Side-chain swaps in a nanobody against ribosomal protein L6

The target is 50S ribosomal protein L6 from Candidatus Brocadiales, or possibly one domain of it: MNKFIDPKLYGLPPSTKLTQASTNQFEIIIQRKSRIIMKDGEGILAKANKIKHHVPGAKVSLKTSAPVCSKTKVFLEGYGIRVSVHC

The starting binder is a nanobody (VHH) of 122 residues: EVQLVESGGGLVQPGGSLRLSCAASGFVSSIIGTGWFRQAPGQEREFVALIVIRFDSADYEDSAKGRFTISRDNAKNTVYLQMNSLKPEDTGVYFCAAFTLDGVLGKLNVYWGQGTQVTVSS

Co-folded model of the target and the binder:
């Protein structure tokens, strides 16, 4: 597991779980039981865009323990955010 | 702006196989993912399978895992659903759905085909 980094460095809320695998590779971590729906996807995209503002060319992914709604997966991956679900 | 035509449905015995096709036309370059949904009489459409183009990633509903395979042929703008080991509970109308993103951030659009009937019965 990559080290957690300070989300405030990227203009993100302090509660955001953020890891960095390399200079331009970031993971947003969401650990919960409830399904990730479109409203969540919009928030995740907004966070990814803030990271990309600070690090042009950044690749941001979502790593989650939650089920992800099919629409939400298409939405995030369509914007280049890979979705990984771990049980 | 996107039109979808499903084909390949039919009547099969339990344990049989069918290959569904979803041919896309129109503004196909806007498609970011394609999925299959099914609807039994008196029921809502249920997710079956999804392929997302950017990462070539596939996802399946639980009962389809190990039996169904979604794939695509970019040259033909066609997505396939290979259905093996079919069961009576797989019976329904299978709809193809194409997902597009508005060029301005935020709106996911869905286009539907007309559906193709799959009947699994002895």
């Amino acid at each position: 597991m990559n080290k957690f980094i300070d989300p405030k460095l990227y203009g993100l809320p302090p509660s955001t779980k953020l890891t960095q695998a390399s200079t331009n590779q970031f993971e947003i971590i969401i650990q919960r039981k409830s399904r990730i729906i479109m409203k969540d996807g919009e928030g995740i995209l907004a966070k990814a865009n803030k990271i990309k503002h600070h690090v042009p060319g950044a690749k941001v992914s979502l790593k989650t323990s939650a089920p992800v709604c099919s629409k939400t997966k298409v939405f995030l991956e369509g914007y280049g955010i890979r979705v990984s679900v771990h049980c | 702006e996107v039109q979808l035509v499903e084909s390949g449905g039919g009547l099969v015995q339990p344990g049989g196989s069918l290959r569904l096709s979803c041919a896309a036309s129109g503004f196909v370059s806007s498609i970011i993912g394609t999925g299959w949904f099914r609807q039994a009489p008196g029921q809502e459409r249920e997710f079956v399978a999804l392929i997302v183009i950017r990462f070539d990633s596939a996802d399946y509903e639980d009962s389809a895992k190990g039996r169904f395979t979604i794939s695509r042929d970019n040259a033909k703008n066609t997505v396939y659903l290979q259905m093996n080991s079919l069961k009576p509970e797989d019976t329904g109308v299978y709809f193809c759905a194409a997902f597009t993103l508005d060029g301005v951030l935020g709106k996911l659009n869905v286009y539907w085909g007309q559906g193709t009937q799959v009947t699994v019965s002895s």

The site centres on a helical stretch of the target, from S70 to Y79, and the loop residues G80, I81 and R82 that follow. Binder residues I32 (CDR1), L50 and V52 (CDR2) and F99 (CDR3) gather around target V74. Other CDR2 residues meet target E77 and the loop, while CDR3 reaches target K71, G78 and Y79. Numbering runs sequentially along each chain and follows no antibody scheme.

All structures and effects on binding here are computed, not measured. Each variant is compared with its parent, the best design up to that point.

1. What does L50H do in the binder's CDR2? Predicted binding is reduced. In the parent, L50 rests against target S70 and V74, whereas the histidine variant cannot be placed on the target with confidence. A polar ring is probably a poorer partner than leucine for the methyl groups of V74. The parent keeps L50.

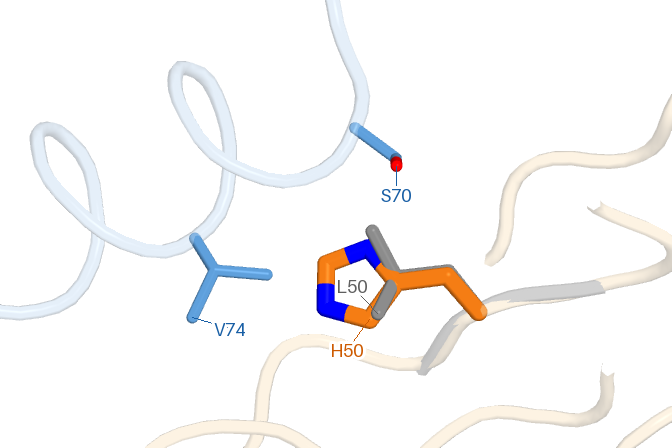
L50H laid onto the parent's pose near target S70 and V74, with the old side chain in gray, the new one in orange and target residues in blue. These views use one predicted model apiece and draw its polar contacts as dashes; the description keeps to bonds found in a majority of the models.

2. How does a larger ring fare at the same position, with L50Y? This swap also reduces predicted binding. No dependable pose emerges to show what replaces leucine's contacts with target S70 and V74. Tyrosine offers plenty of nonpolar surface, so the difficulty may lie in fitting a long, rigid side chain with a polar tip against the helix.

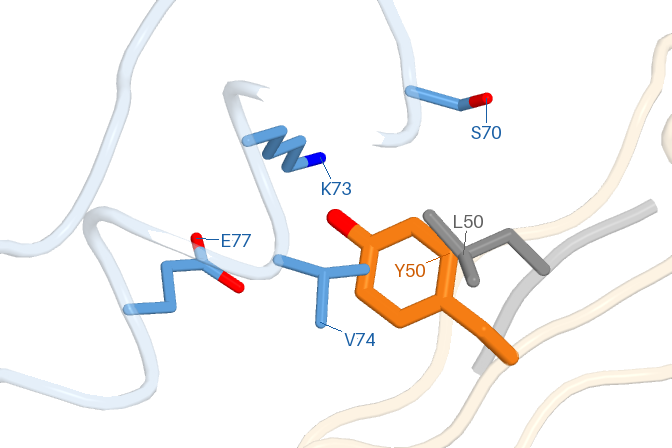
L50Y with target S70, K73, V74 and E77.

3. What happens with F55M, further along CDR2? Predicted binding is reduced, and F55 stays. The phenylalanine lies across target E77, G80, I81 and R82, where the helix gives way to the loop. With methionine, the binder's placement is uncertain. Both side chains are hydrophobic, which suggests that the broad, flat ring supplies something a flexible chain lacks.

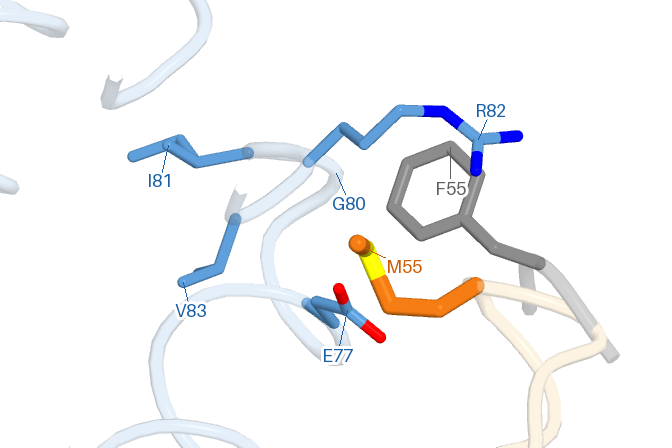
F55M laid onto the parent's pose, with target E77, G80, I81, R82 and V83.

4. What follows when L50K puts a positive charge in CDR2? The result is reduced predicted binding, with no reliable model of the complex. Lysine would bring a charge to the spot where leucine covers target S70 and V74, close to the target's own K73. Taken with histidine and tyrosine, it suggests that this position prefers a nonpolar side chain of moderate size.

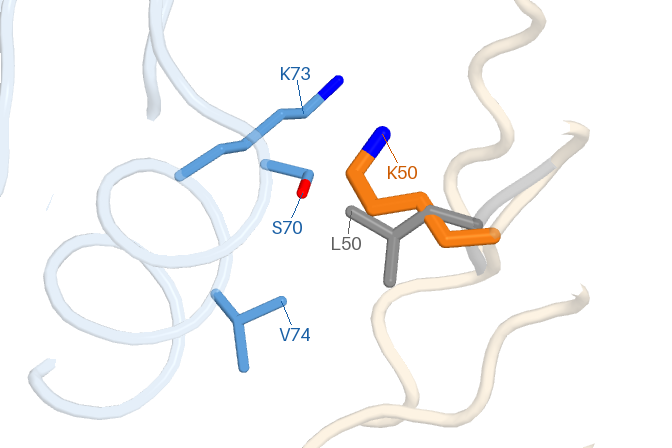
L50K laid onto the parent's pose, beside target S70, K73 and V74.

5. How does the binder respond to G103R in CDR3? Predicted binding is improved. The glycine has no consistent contact with the target, while arginine forms a hydrogen bond to the backbone of target G78. Carbonyl groups near the end of a helix are often free to accept such bonds, which may explain the fit. Elsewhere, binder R54 gains contact with target E77 and binder L101 with target F75, although binder G106 loses its backbone hydrogen bond to target Y79. This variant becomes the parent.

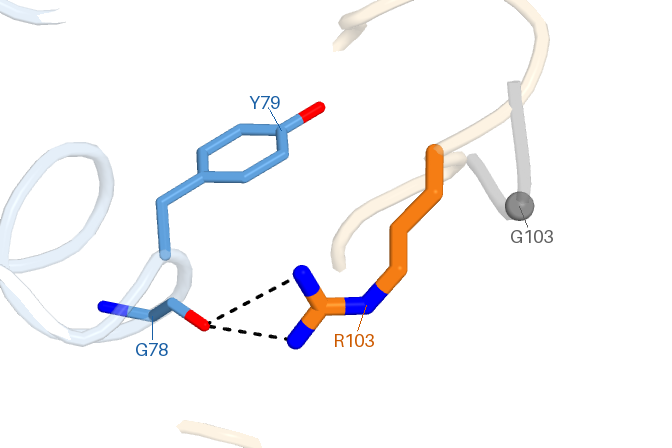
G103R with target G78 and Y79.

6. What is the effect of D102Y, one residue earlier in CDR3? It reduces predicted binding. Aspartate and tyrosine both only graze target Y79, so the ring adds little directly. Meanwhile, binder R103 loses its hydrogen bond to target G78, binder L101 its contact with target F75, and binder R54 its contact with target E77. D102 may help hold the loop in a useful shape, and it is retained.

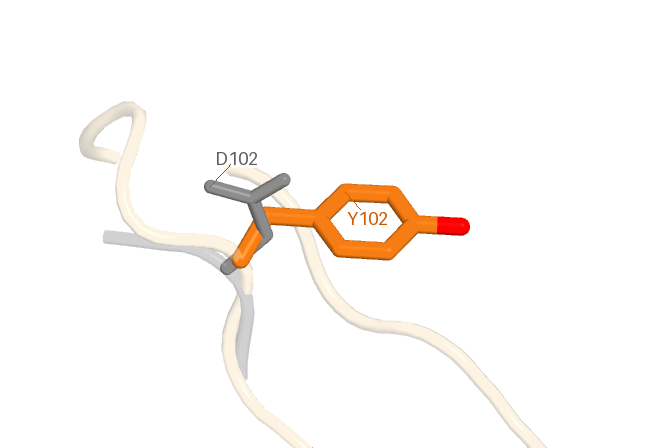
D102Y, with no target residue close enough to be drawn.

7. What does an acidic side chain do in CDR2, with F55E? Predicted binding is greatly reduced. The parent's ring spans target E77 and the loop from G80 to R82, but the glutamate variant has no trustworthy pose. Although target R82 could in principle pair with an acid, the swap removes the ring and brings a negative charge near target E77, and either could account for the loss.

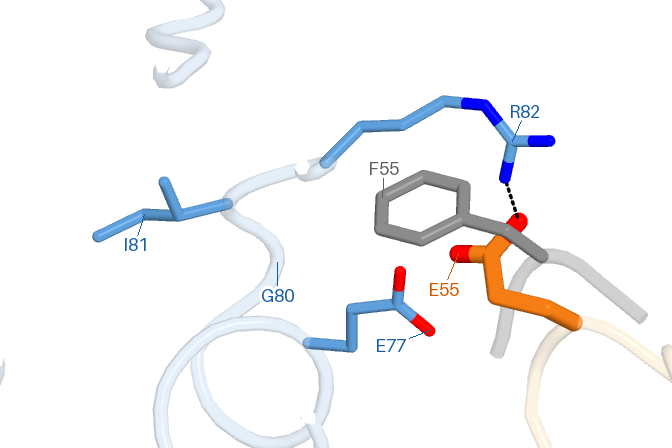
F55E with target E77, G80, I81 and R82.

8. What if F55G removes that side chain altogether? The reduction in predicted binding is large, and the modelling leaves the binder's position unresolved. Glycine has nothing with which to replace the ring's packing on target E77, G80, I81 and R82, and it may also loosen CDR2. Because no charge is introduced, a large loss at this position does not seem to require repulsion.

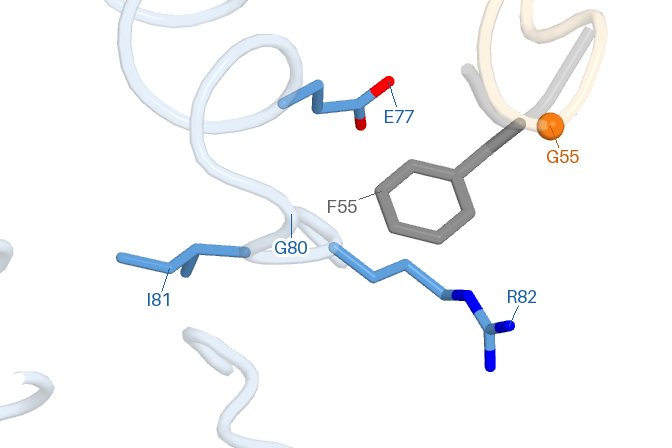
F55G beside target E77, G80, I81 and R82.

9. How does G106V in CDR3 compare with the parent? It improves predicted binding. Where glycine only brushes target F75 and Y79, valine packs against both. Its small, branched hydrocarbon side chain probably suits these aromatic residues because it covers their nonpolar surfaces without burying a polar group. The new parent carries G103R+G106V.

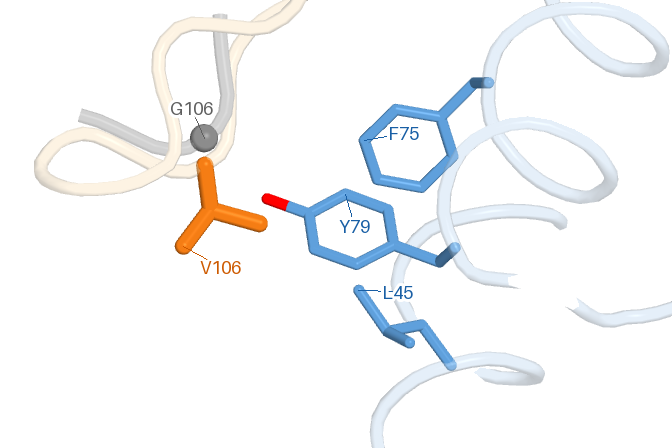
G106V with target L45, F75 and Y79.

10. What comes of A58T in CDR2? Predicted binding is improved, and the swap is carried forward. Threonine, like the alanine before it, makes only marginal contact with target K73. Binder L50 now packs against K73, while binder R103 gives up some packing on target Y79. The branched side chain might adjust how CDR2 sits, but the contacts do not clearly explain the gain.

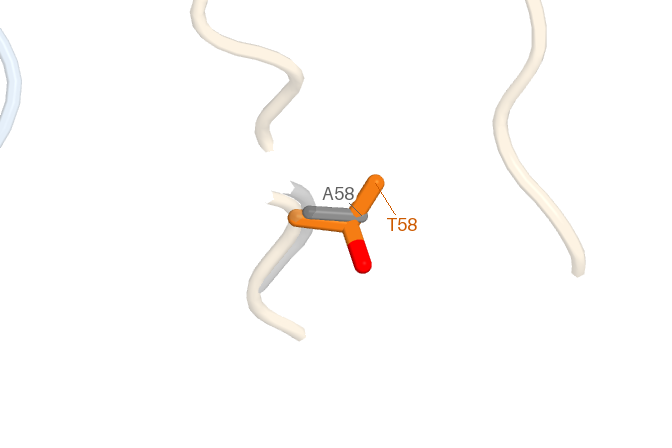
A58T, with no target residue near enough to appear.

11. What does S57R do at the neighbouring position? Predicted binding is sharply reduced. The parent's serine forms a hydrogen bond with target E77, and the arginine variant yields no convincing arrangement of the two proteins. Arginine can pair with glutamate when there is room, but a gap that serine bridges is probably too tight for it. Positive charges on target K73 and R82 may add to the difficulty. S57 stays.

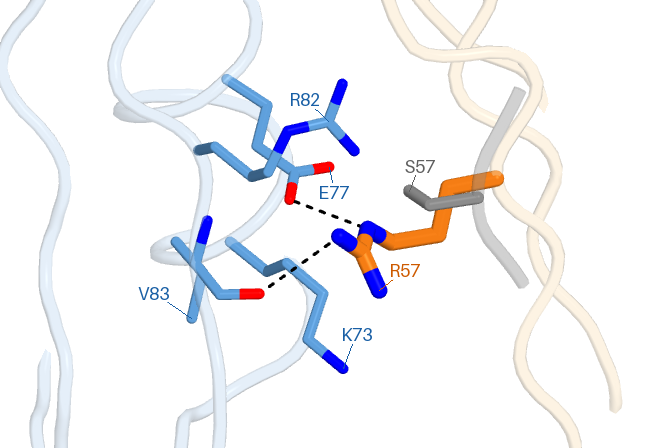
S57R with target K73, E77, R82 and V83.

12. What happens when R54I trades a charged CDR2 residue for a hydrophobic one? Predicted binding is essentially unchanged. Arginine lies against target E77 and G80, and isoleucine keeps only the contact with E77. This suggests that neither the positive charge nor the reach to G80 brings much net benefit. The swap is not carried forward.

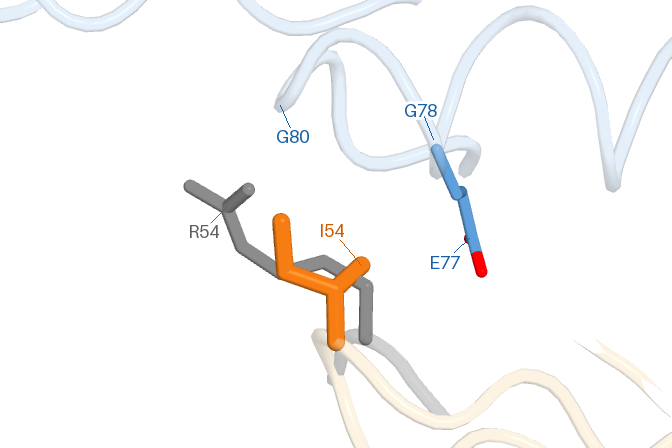
R54I with target E77, G78 and G80.

13. How does a different aromatic ring fare in CDR2, with F55H? Predicted binding is greatly reduced. The variant's pose is too uncertain to show whether any of phenylalanine's contacts with target E77, G80, I81 and R82 survive. Histidine is flat but smaller and much more polar, so a ring alone appears insufficient for this patch.

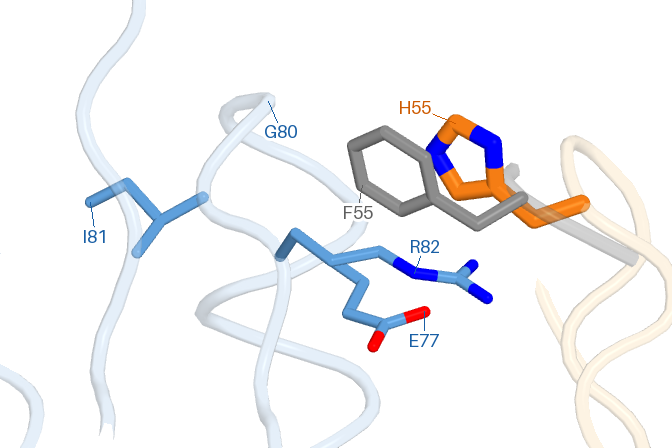
F55H near target E77, G80, I81 and R82.

14. What does shortening a CDR3 side chain with K107S do? It leaves predicted binding reduced. Lysine only skims target F75, and serine has similarly faint contact with target F75 and Y79. The clearer change is elsewhere, as binder R103 loses its hydrogen bond to the backbone of target G78. Like D102, binder K107 may support the loop's shape, and the parent keeps it.

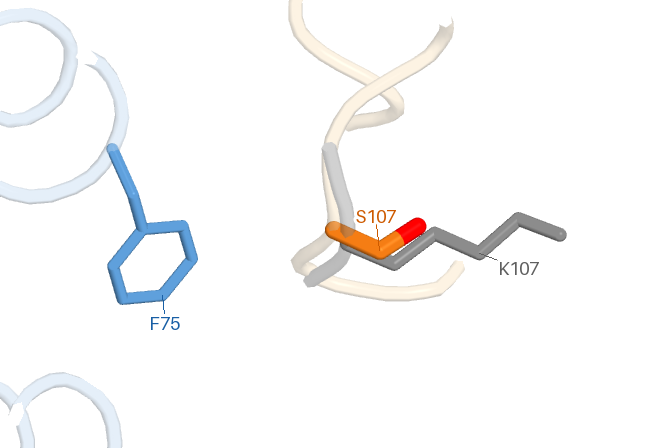
K107S with target F75.

15. What about a neutral amide in CDR2, with F55Q? The variant shows strongly reduced predicted binding. Glutamine packs against target E77 and forms a hydrogen bond to its backbone, but lacks phenylalanine's contacts with target G80, I81 and R82. Binder R54 also loses its packing on E77. The new bond apparently cannot make up for the lost coverage of the loop, and all the swaps at binder position 55 point to a preference for a large nonpolar ring.

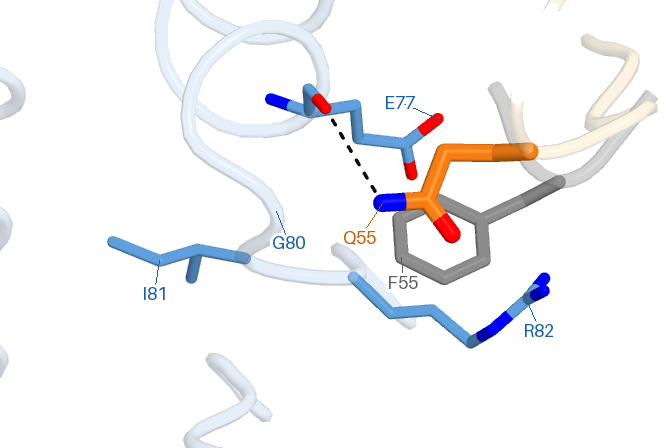
F55Q alongside target E77, G80, I81 and R82.

16. What results when R54A trims a CDR2 side chain to a methyl group? Predicted binding is improved, and the swap is kept. Alanine retains arginine's contact with target E77 and drops the one with target G80, while binder S57 gains a hydrogen bond to target K73. Isoleucine removes the same charge without a gain, so small size is the likelier explanation, perhaps because it lets CDR2 settle against the helix.

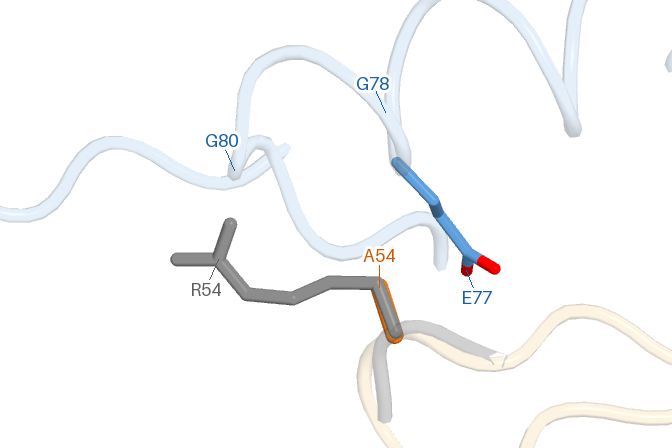
R54A with target E77, G78 and G80.

The best design overall carries R54A+A58T+G103R+G106V. Its predicted binding is greatly improved over the start, and its interface is modelled with confidence.

Its sequence is: EVQLVESGGGLVQPGGSLRLSCAASGFVSSIIGTGWFRQAPGQEREFVALIVIAFDSTDYEDSAKGRFTISRDNAKNTVYLQMNSLKPEDTGVYFCAAFTLDRVLVKLNVYWGQGTQVTVSS

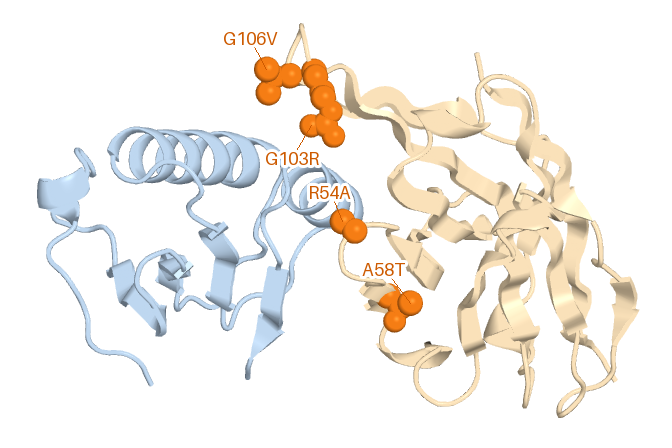
The whole final complex, with the target in pale blue, the binder in pale orange and the side chains that differ from the start as orange spheres.

Against this target, the predictions favor nonpolar cover for the helix and the loop after it. Binder I32, L50, V52 and F99 surround target V74, with binder F47 on target S70 and binder D59 on target K73. Of these binder positions only 50 is varied, and leucine outperforms histidine, tyrosine and lysine there. At the target's loop, binder position 55 does best with phenylalanine: methionine reduces predicted binding, and glycine or the polar and acidic replacements reduce it greatly. The target's aromatic patch, F75 and Y79, is met by binder L101 and V106, with binder L108 also reaching F75.

Around this packing, the predictions favor well-placed hydrogen bonds, from a small serine at binder position 57 to target K73 and E77, and from a long arginine at binder position 103 to the backbone of target G78. They also favor alanine at binder position 54 and, for less clear reasons, threonine at 58. They argue against putting charge at binder positions 50 or 55 or a bulky basic residue at 57. They also call for care with binder D102 and K107, which hardly meet the target, yet whose tested swaps cost R103 its hydrogen bond and reduce predicted binding.